# Mutating a nanobody against a Corynebacterium durum protein

The target was the DUF4913 domain-containing protein from Corynebacterium durum.

Target sequence: MTAKSHEFKFQTVYEFVDQFILVTYATPPSRTRSVNWAPQWWSHPEAMLRLHTLWMSYETMRKDAPATFLEPFLRLSCDYHMRYLMQEGGVFAACKKQDFDSVPLRTTPIHEEHEEKEE

Starting nanobody: QVQLVESGGGLVQPGGSLRLSCVASGFTSSNYSLNWFRQAPGKEREFVAGVTAYSGVTYYADSVKGRFTVSRDDAKNTVYLQMNSLKPEDTGVYYCKRTDFDGNDVLWGQGTQVTVSS

Co-folded model of the target and the binder:
């Protein structure tokens, strides 16, 4: 009855990245700019979120329009998020030689203005 | 020319073990993820387990986690499925699938029958 895995091209985000993302954005030796990518991409929460989202969009769009989905997927979704991941100052920018952990944005504790419960 | 051939299926009692092999020919299997699927009579194929090409990550359906192990031997162009603690619900034809880069090409093997019955 449930055949979700049968309908997917890639069974996990790891397969999607491995077989589609890494191949599609492979770095040719003649590029004029450096490519920012981390070998342990899955250890970065931003990367996992964006790539998992891309995997879901890939599978949904492929199911809906198998003959034509890839152009809008690449143009509207995939290139957008890959540019964010690989841009200077992005999550992967410092990771070319050695992966560094991502650090959450700073916050202070949120204090409720007080509420006192009556017995 | 380009094909996947599964072997190692058979009849086994509940709690038993089997090791399936998927041999690739006509292409280099280390450049592809390879996935195992199974199909019970009257049901659709379902994903069982797989392994990525470059990162070496193995992944499993919830129903087989802890019982099945995928491995690959790139020198033999082969992917294995070690199945332990087999249950009757594991009965079916097991297929190896090559996941292609583009969205249109799918390569399946012919399948190997696994029957778990007393």
């Amino acid at each position: 009855m449930t055949a979700k895995s049968h309908e997917f091209k890639f069974q996990t985000v790891y397969e999607f990245v491995d077989q589609f993302i890494l191949v599609t954005y492979a770095t040719p030796p003649s590029r004029t700019r450096s490519v920012n990518w981390a070998p342990q991409w899955w250890s970065h929460p931003e990367a996992m979120l964006r790539l998992h989202t891309l995997w879901m969009s890939y599978e949904t769009m492929r199911k809906d329009a198998p003959a034509t989905f890839l152009e809008p997927f690449l143009r509207l979704s995939c290139d957008y998020h890959m540019r964010y991941l690989m841009q200077e100052g992005g999550v992967f920018a410092a990771c070319k030689k050695q992966d560094f952990d991502s650090v959450p944005l700073r916050t202070t504790p949120i204090h409720e203005e007080h509420e006192e419960k009556e017995e | 020319q380009v094909q996947l051939v599964e072997s190692g299926g058979g009849l086994v009692q509940p709690g038993g073990s089997l090791r399936l092999s998927c041999v690739a020919s006509g292409f280099t299997s280390s450049n592809y993820s390879l996935n195992w699927f199974r199909q019970a009579p009257g049901k659709e194929r379902e994903f069982v387990a797989g392994v990525t090409a470059y990162s070496g990550v193995t992944y499993y359906a919830d129903s087989v986690k802890g019982r099945f192990t995928v491995s690959r031997d790139d020198a033999k162009n082969t992917v294995y499925l070690q199945m332990n603690s087999l249950k009757p619900e594991d009965t079916g034809v097991y297929y190896c699938k090559r996941t292609d880069f583009d969205g249109n090409d799918v390569l399946w093997g012919q399948g190997t029958q696994v029957t778990v019955s007393s």

All structures and binding outcomes here were predicted by computer rather than measured.

## Design 1: D102->R

In the binder's CDR3 loop, D102 made a backbone hydrogen bond to target K9. The complex bearing D102->R was predicted to be tighter than the starting one, and this design became the parent. R102 only grazed K9, while binder F47 and Y54 gained packing on target M1 and L22, respectively, so the benefit may have been indirect.

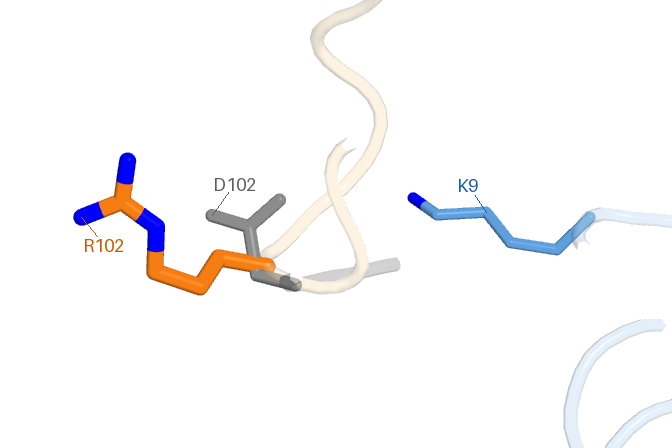
D102->R beside target K9, with the old side chain gray, the new one orange and target residues blue. These views use one predicted model apiece and draw its polar contacts as dashes; the text follows the consensus of the predictions, so the two can differ.

## Design 2: Y59->L

Y59, in CDR2, lay against target Q11, T12 and E15. For the Y59->L variant, predicted binding deteriorated sharply. No reliable pose emerged, but leucine may have been a poor substitute for the flat ring.

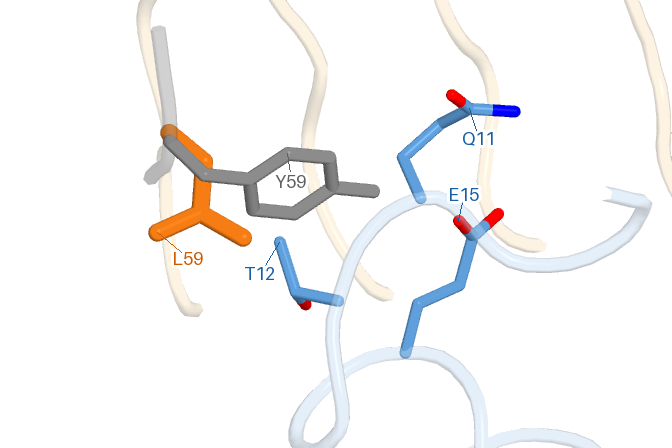
Y59->L with target Q11, T12 and E15.

## Design 3: A53->Y, Y59->A, T99->E

In CDR2, A53's backbone bonded to target D18 and Y59 covered Q11, T12 and E15; CDR3's T99 touched target K9 and F10. With these mutations applied, contact was expected to weaken greatly. The binder could not be placed confidently, and crowding, ring loss or added charge could each have contributed.

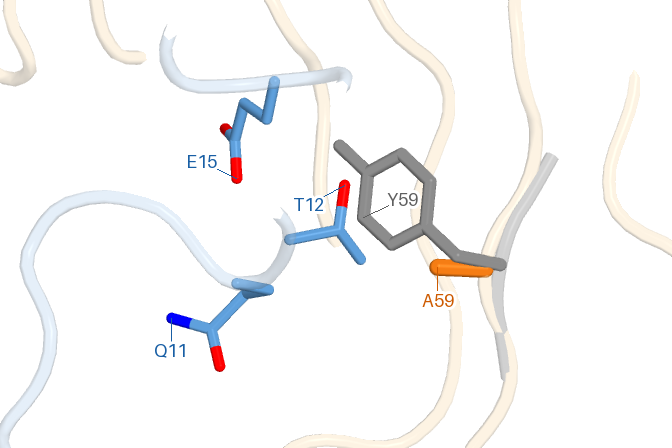
Y59->A, laid onto the parent's pose, with target Q11, T12 and E15.

## Design 4: N35->L, Y54->G, N104->T

CDR1's N35 hydrogen-bonded to target E15, CDR2's Y54 contacted D18 and L22, and CDR3's N104 brushed P66. In this variant, modelled binding was far weaker than in the parent. The pose was uncertain, though leucine could not supply asparagine's hydrogen bond, nor glycine tyrosine's packing.

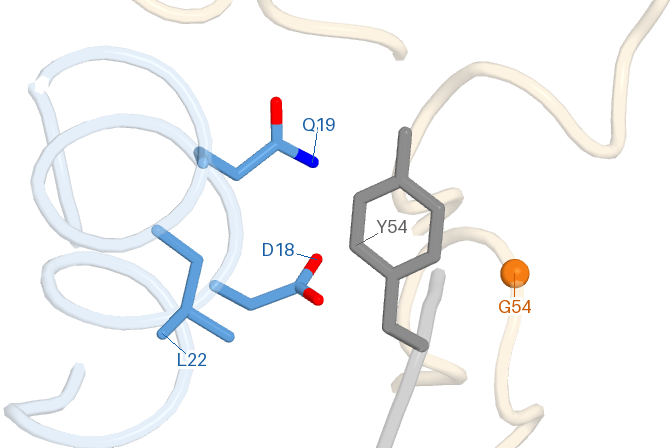
Y54->G with target D18, Q19 and L22.

## Design 5: Y32->H, Y59->F, F101->M

CDR1's Y32 grazed target Q19, Y59 covered Q11, T12 and E15, and CDR3's F101 rested on the target's hydrophobic F10, F20 and V23. Predicted binding went down. H32 and F59 kept their predecessors' contacts, but M101 touched target Q19 and V23, suggesting that lost aromatic packing was costly.

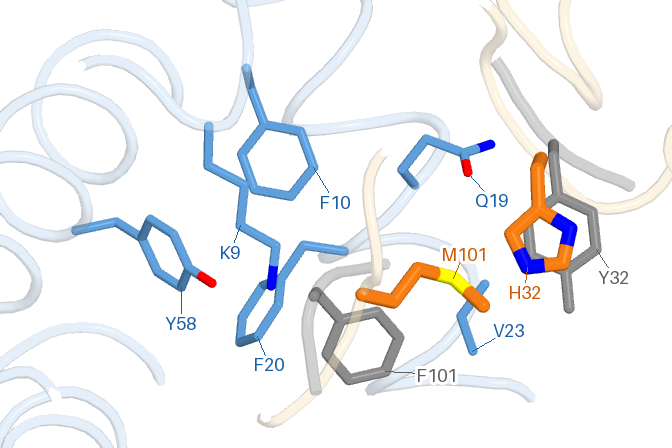
F101->M and Y32->H with target F10, Q19, F20 and V23.

## Design 6: Y32->S, Y54->T, F101->L

Binder Y32 skimmed target Q19, Y54 met D18 and L22, and F101 met F10, F20 and V23. The computed binding verdict was unfavorable. T54 added a hydrogen bond to D18 but lost L22, and L101 lost both target phenylalanines. New contacts elsewhere apparently did not compensate.

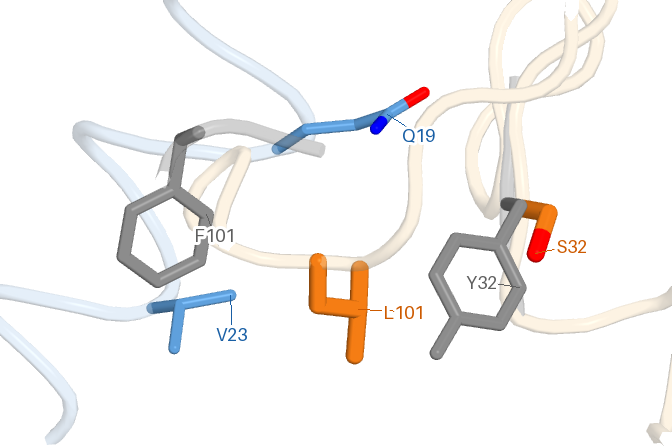
F101->L and Y32->S with target Q19 and V23, the parent laid onto the new pose.

## Design 7: S33->D, R102->S, G103->S

CDR1's S33 hydrogen-bonded to target E15 and Q19; in CDR3, R102 grazed target K9 and G103's backbone bonded to it. The mutant complex was predicted to be far looser than the parent's. No dependable structure resulted, but repulsion between binder D33 and target E15 was plausible.

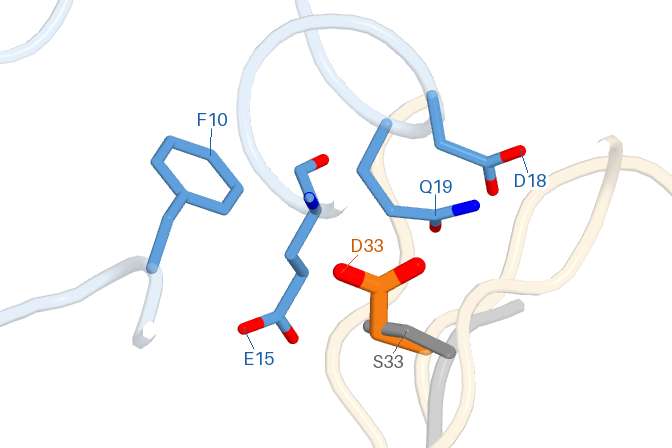
S33->D, laid onto the parent's pose, with target E15, D18 and Q19.

## Design 8: N31->G, N35->G, F101->L

In CDR1, N31's backbone bonded to target Q19 and N35 bonded to E15, while binder F101 occupied the hydrophobic patch. For this variant, modelled binding deteriorated severely. Its placement was unreliable; the glycines may have loosened the loop, on top of the lost amide at 35 and ring at 101.

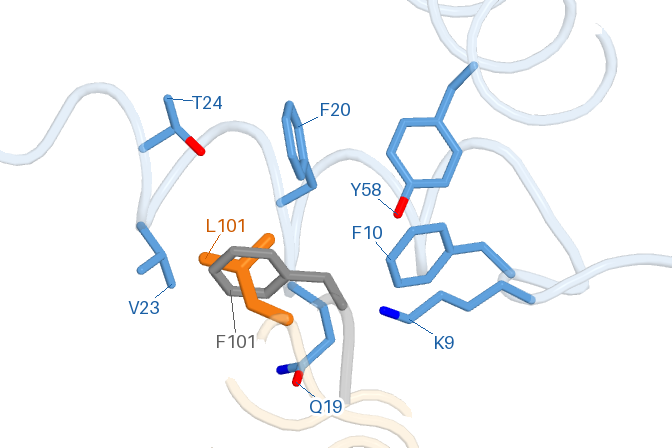
F101->L with target F10, F20 and V23.

## Design 9: Y59->T, F101->L, G103->V

Binder Y59 spanned target Q11, T12 and E15, F101 spanned F10, F20 and V23, and G103's backbone bonded to K9. With these changes, contact was expected to weaken. T59 retained only T12, L101 only F10, and V103 had no lasting contact. These losses probably outweighed gains such as a salt bridge from framework E44 to target K4.

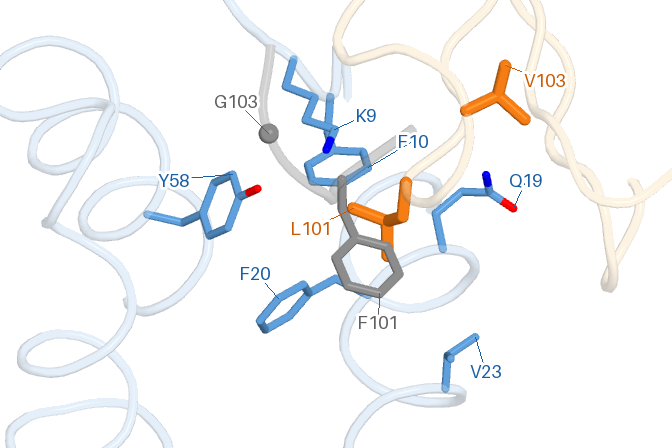
F101->L and G103->V with target K9, F10, F20 and V23.

## Design 10: S33->Y, Y59->V, R102->N

Binder S33 bonded to target E15 and Q19, Y59 covered Q11, T12 and E15, and R102 brushed K9. In this variant, the predicted association was much weaker than in the parent. No trustworthy pose was found. Tyrosine may have been too bulky at 33, though losing the ring at 59 could also have mattered.

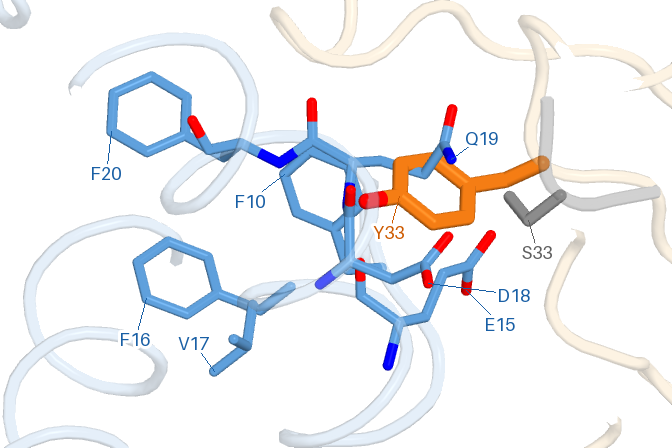
S33->Y, laid onto the parent's pose, with target E15, D18 and Q19.

## Design 11: Y54->N

Binder Y54 packed against target D18 and L22, and its backbone bonded to D18. With Y54->N, predicted binding fell steeply. The new contacts could not be established, but the small polar amide presumably could not replace the ring's packing.

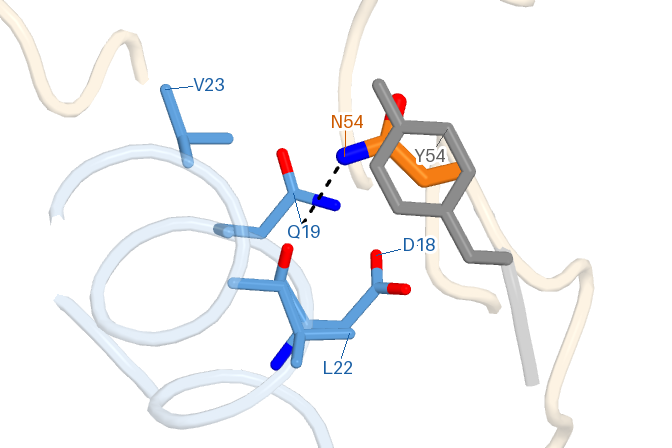
Y54->N with target D18, Q19, L22 and V23.

## Design 12: Y32->H

Binder Y32 made only glancing contact with target Q19. For Y32->H, the computed verdict was neutral, and the parent was retained. H32 still grazed Q19, while binder N31 lost its bond to Q19 and F47 its packing on target M1. Design 5 shared these changes, so its decline probably involved Y59->F or F101->M.

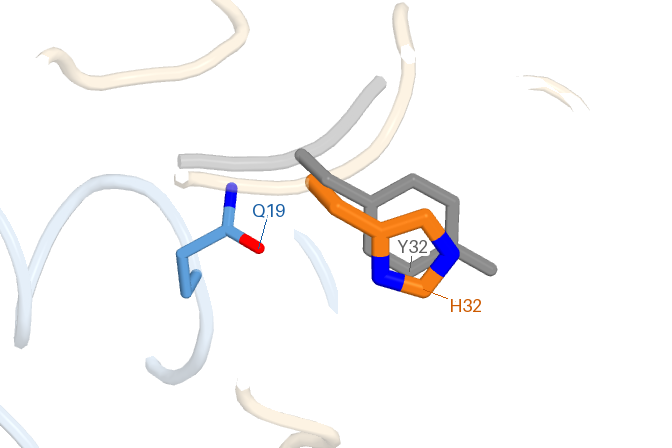
Y32->H with target Q19.

## Design 13: S33->E, T52->D, Y59->L

Binder S33, T52 and Y59 all touched target E15, and T52, in CDR2, also met Y14 and D18. The resulting complex was modelled as far looser than the parent's, with no settled pose. Y59->L alone had been very damaging, and placing carboxylates beside target E15 may have added repulsion.

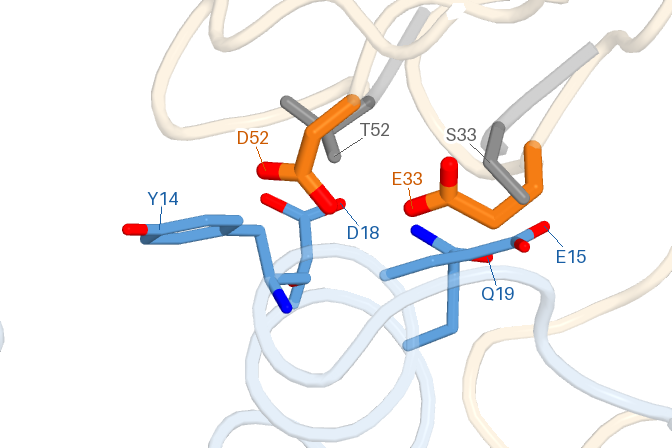
S33->E and T52->D, laid onto the parent's pose, with target Y14, E15, D18 and Q19.

## Design 14: S29->F, F101->W, G103->E

CDR1's S29 had no stable contact, F101 lay on target F10, F20 and V23, and G103's backbone bonded to target K9. For this variant, predicted binding improved, making it the new parent.

W101 packed against target F20 and L70 and made a backbone hydrogen bond to Y58. E103 formed a salt bridge with target R62 and touched P66, while binder R102 took up a backbone bond to K9. F29 still lacked a steady partner. The larger ring and the charge pair were both plausible contributors, but neither was tested alone.

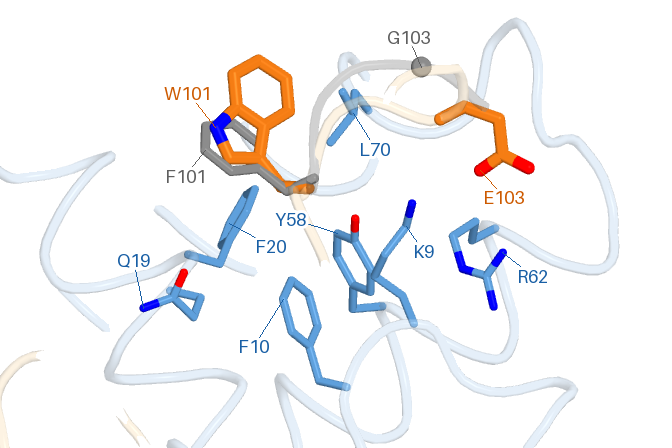
F101->W and G103->E with target K9, F20, Y58, R62 and L70.

## Design 15: T52->D

In the new parent, binder T52 sat against target D18. With T52->D applied, contact was expected to weaken drastically. No credible pose remained, probably because the new carboxylate faced another negative charge.

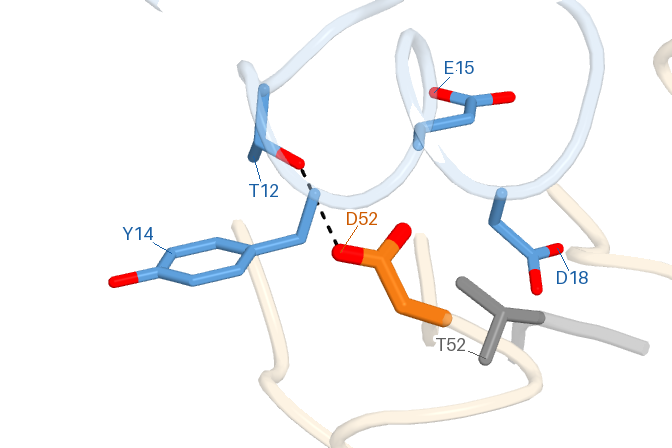
T52->D with target T12, Y14, E15 and D18.

## Design 16: V57->I, N104->D, V106->P

CDR2's V57 touched target Y14; in CDR3, N104 had no steady partner and V106 grazed target K9. In this variant, predicted binding was stronger than in the parent, and all three mutations were kept.

I57 reached target W42 as well as Y14, and binder S55 also met W42. D104 brushed K9, P106 made no lasting contact, and binder E103 gained a backbone bond to K9. Broader hydrophobic packing may have offset the loss of S55's backbone bond to target D18, W101's to Y58 and Y59's packing on Q11, although no single mutation could be credited.

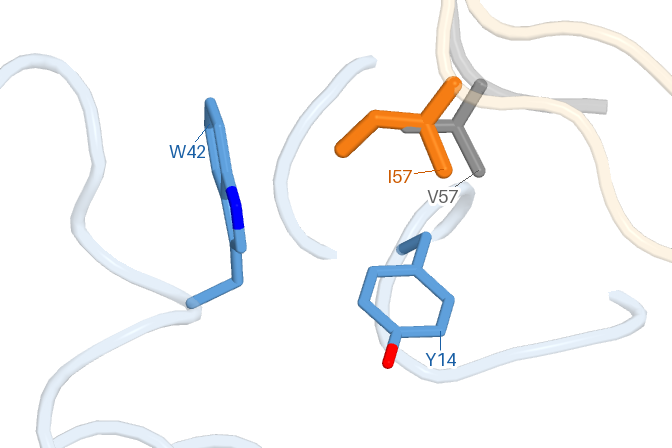
V57->I with target Y14 and W42.

## What this target wants from a binder

Design 16 was the best overall, with predicted binding far better than the start and a moderately confident interface. It carried S29->F, V57->I, F101->W, D102->R, G103->E, N104->D and V106->P.

Final sequence: QVQLVESGGGLVQPGGSLRLSCVASGFTFSNYSLNWFRQAPGKEREFVAGVTAYSGITYYADSVKGRFTVSRDDAKNTVYLQMNSLKPEDTGVYYCKRTDWREDDPLWGQGTQVTVSS

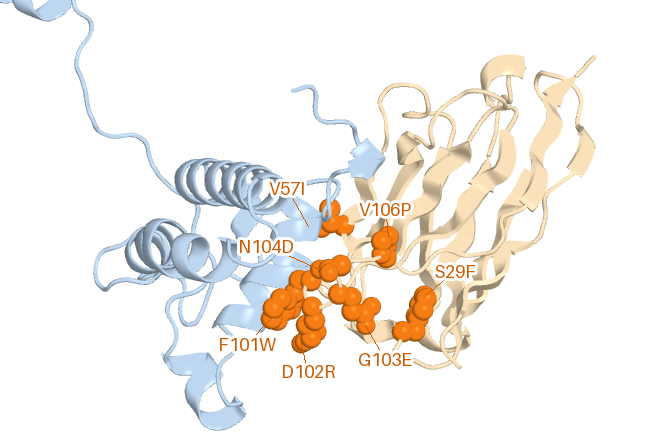
The final complex, with the target pale blue, the binder pale orange and side chains that differ from the start as orange spheres.

Opposite the target helix bearing acidic E15 and D18, the predictions favored keeping the binder's small, neutral, polar S33, N35 and T52. They disfavored acids at 33 and 52, bulk at 33 and losing the amide at 35, though only T52->D was isolated. They also favored binder Y54, against target D18 and L22, and Y59, against T12 and E15; every design that removed either ring fared worse.

The best design offered hydrophobic I57 to target Y14 and W42, and aromatic W101 to F20 and L70, whereas designs with leucine or methionine at 101 all lost ground. CDR3 held target K9 largely through backbone bonds, and the predictions preferred arginine to aspartate at binder position 102, for reasons the contacts did not settle.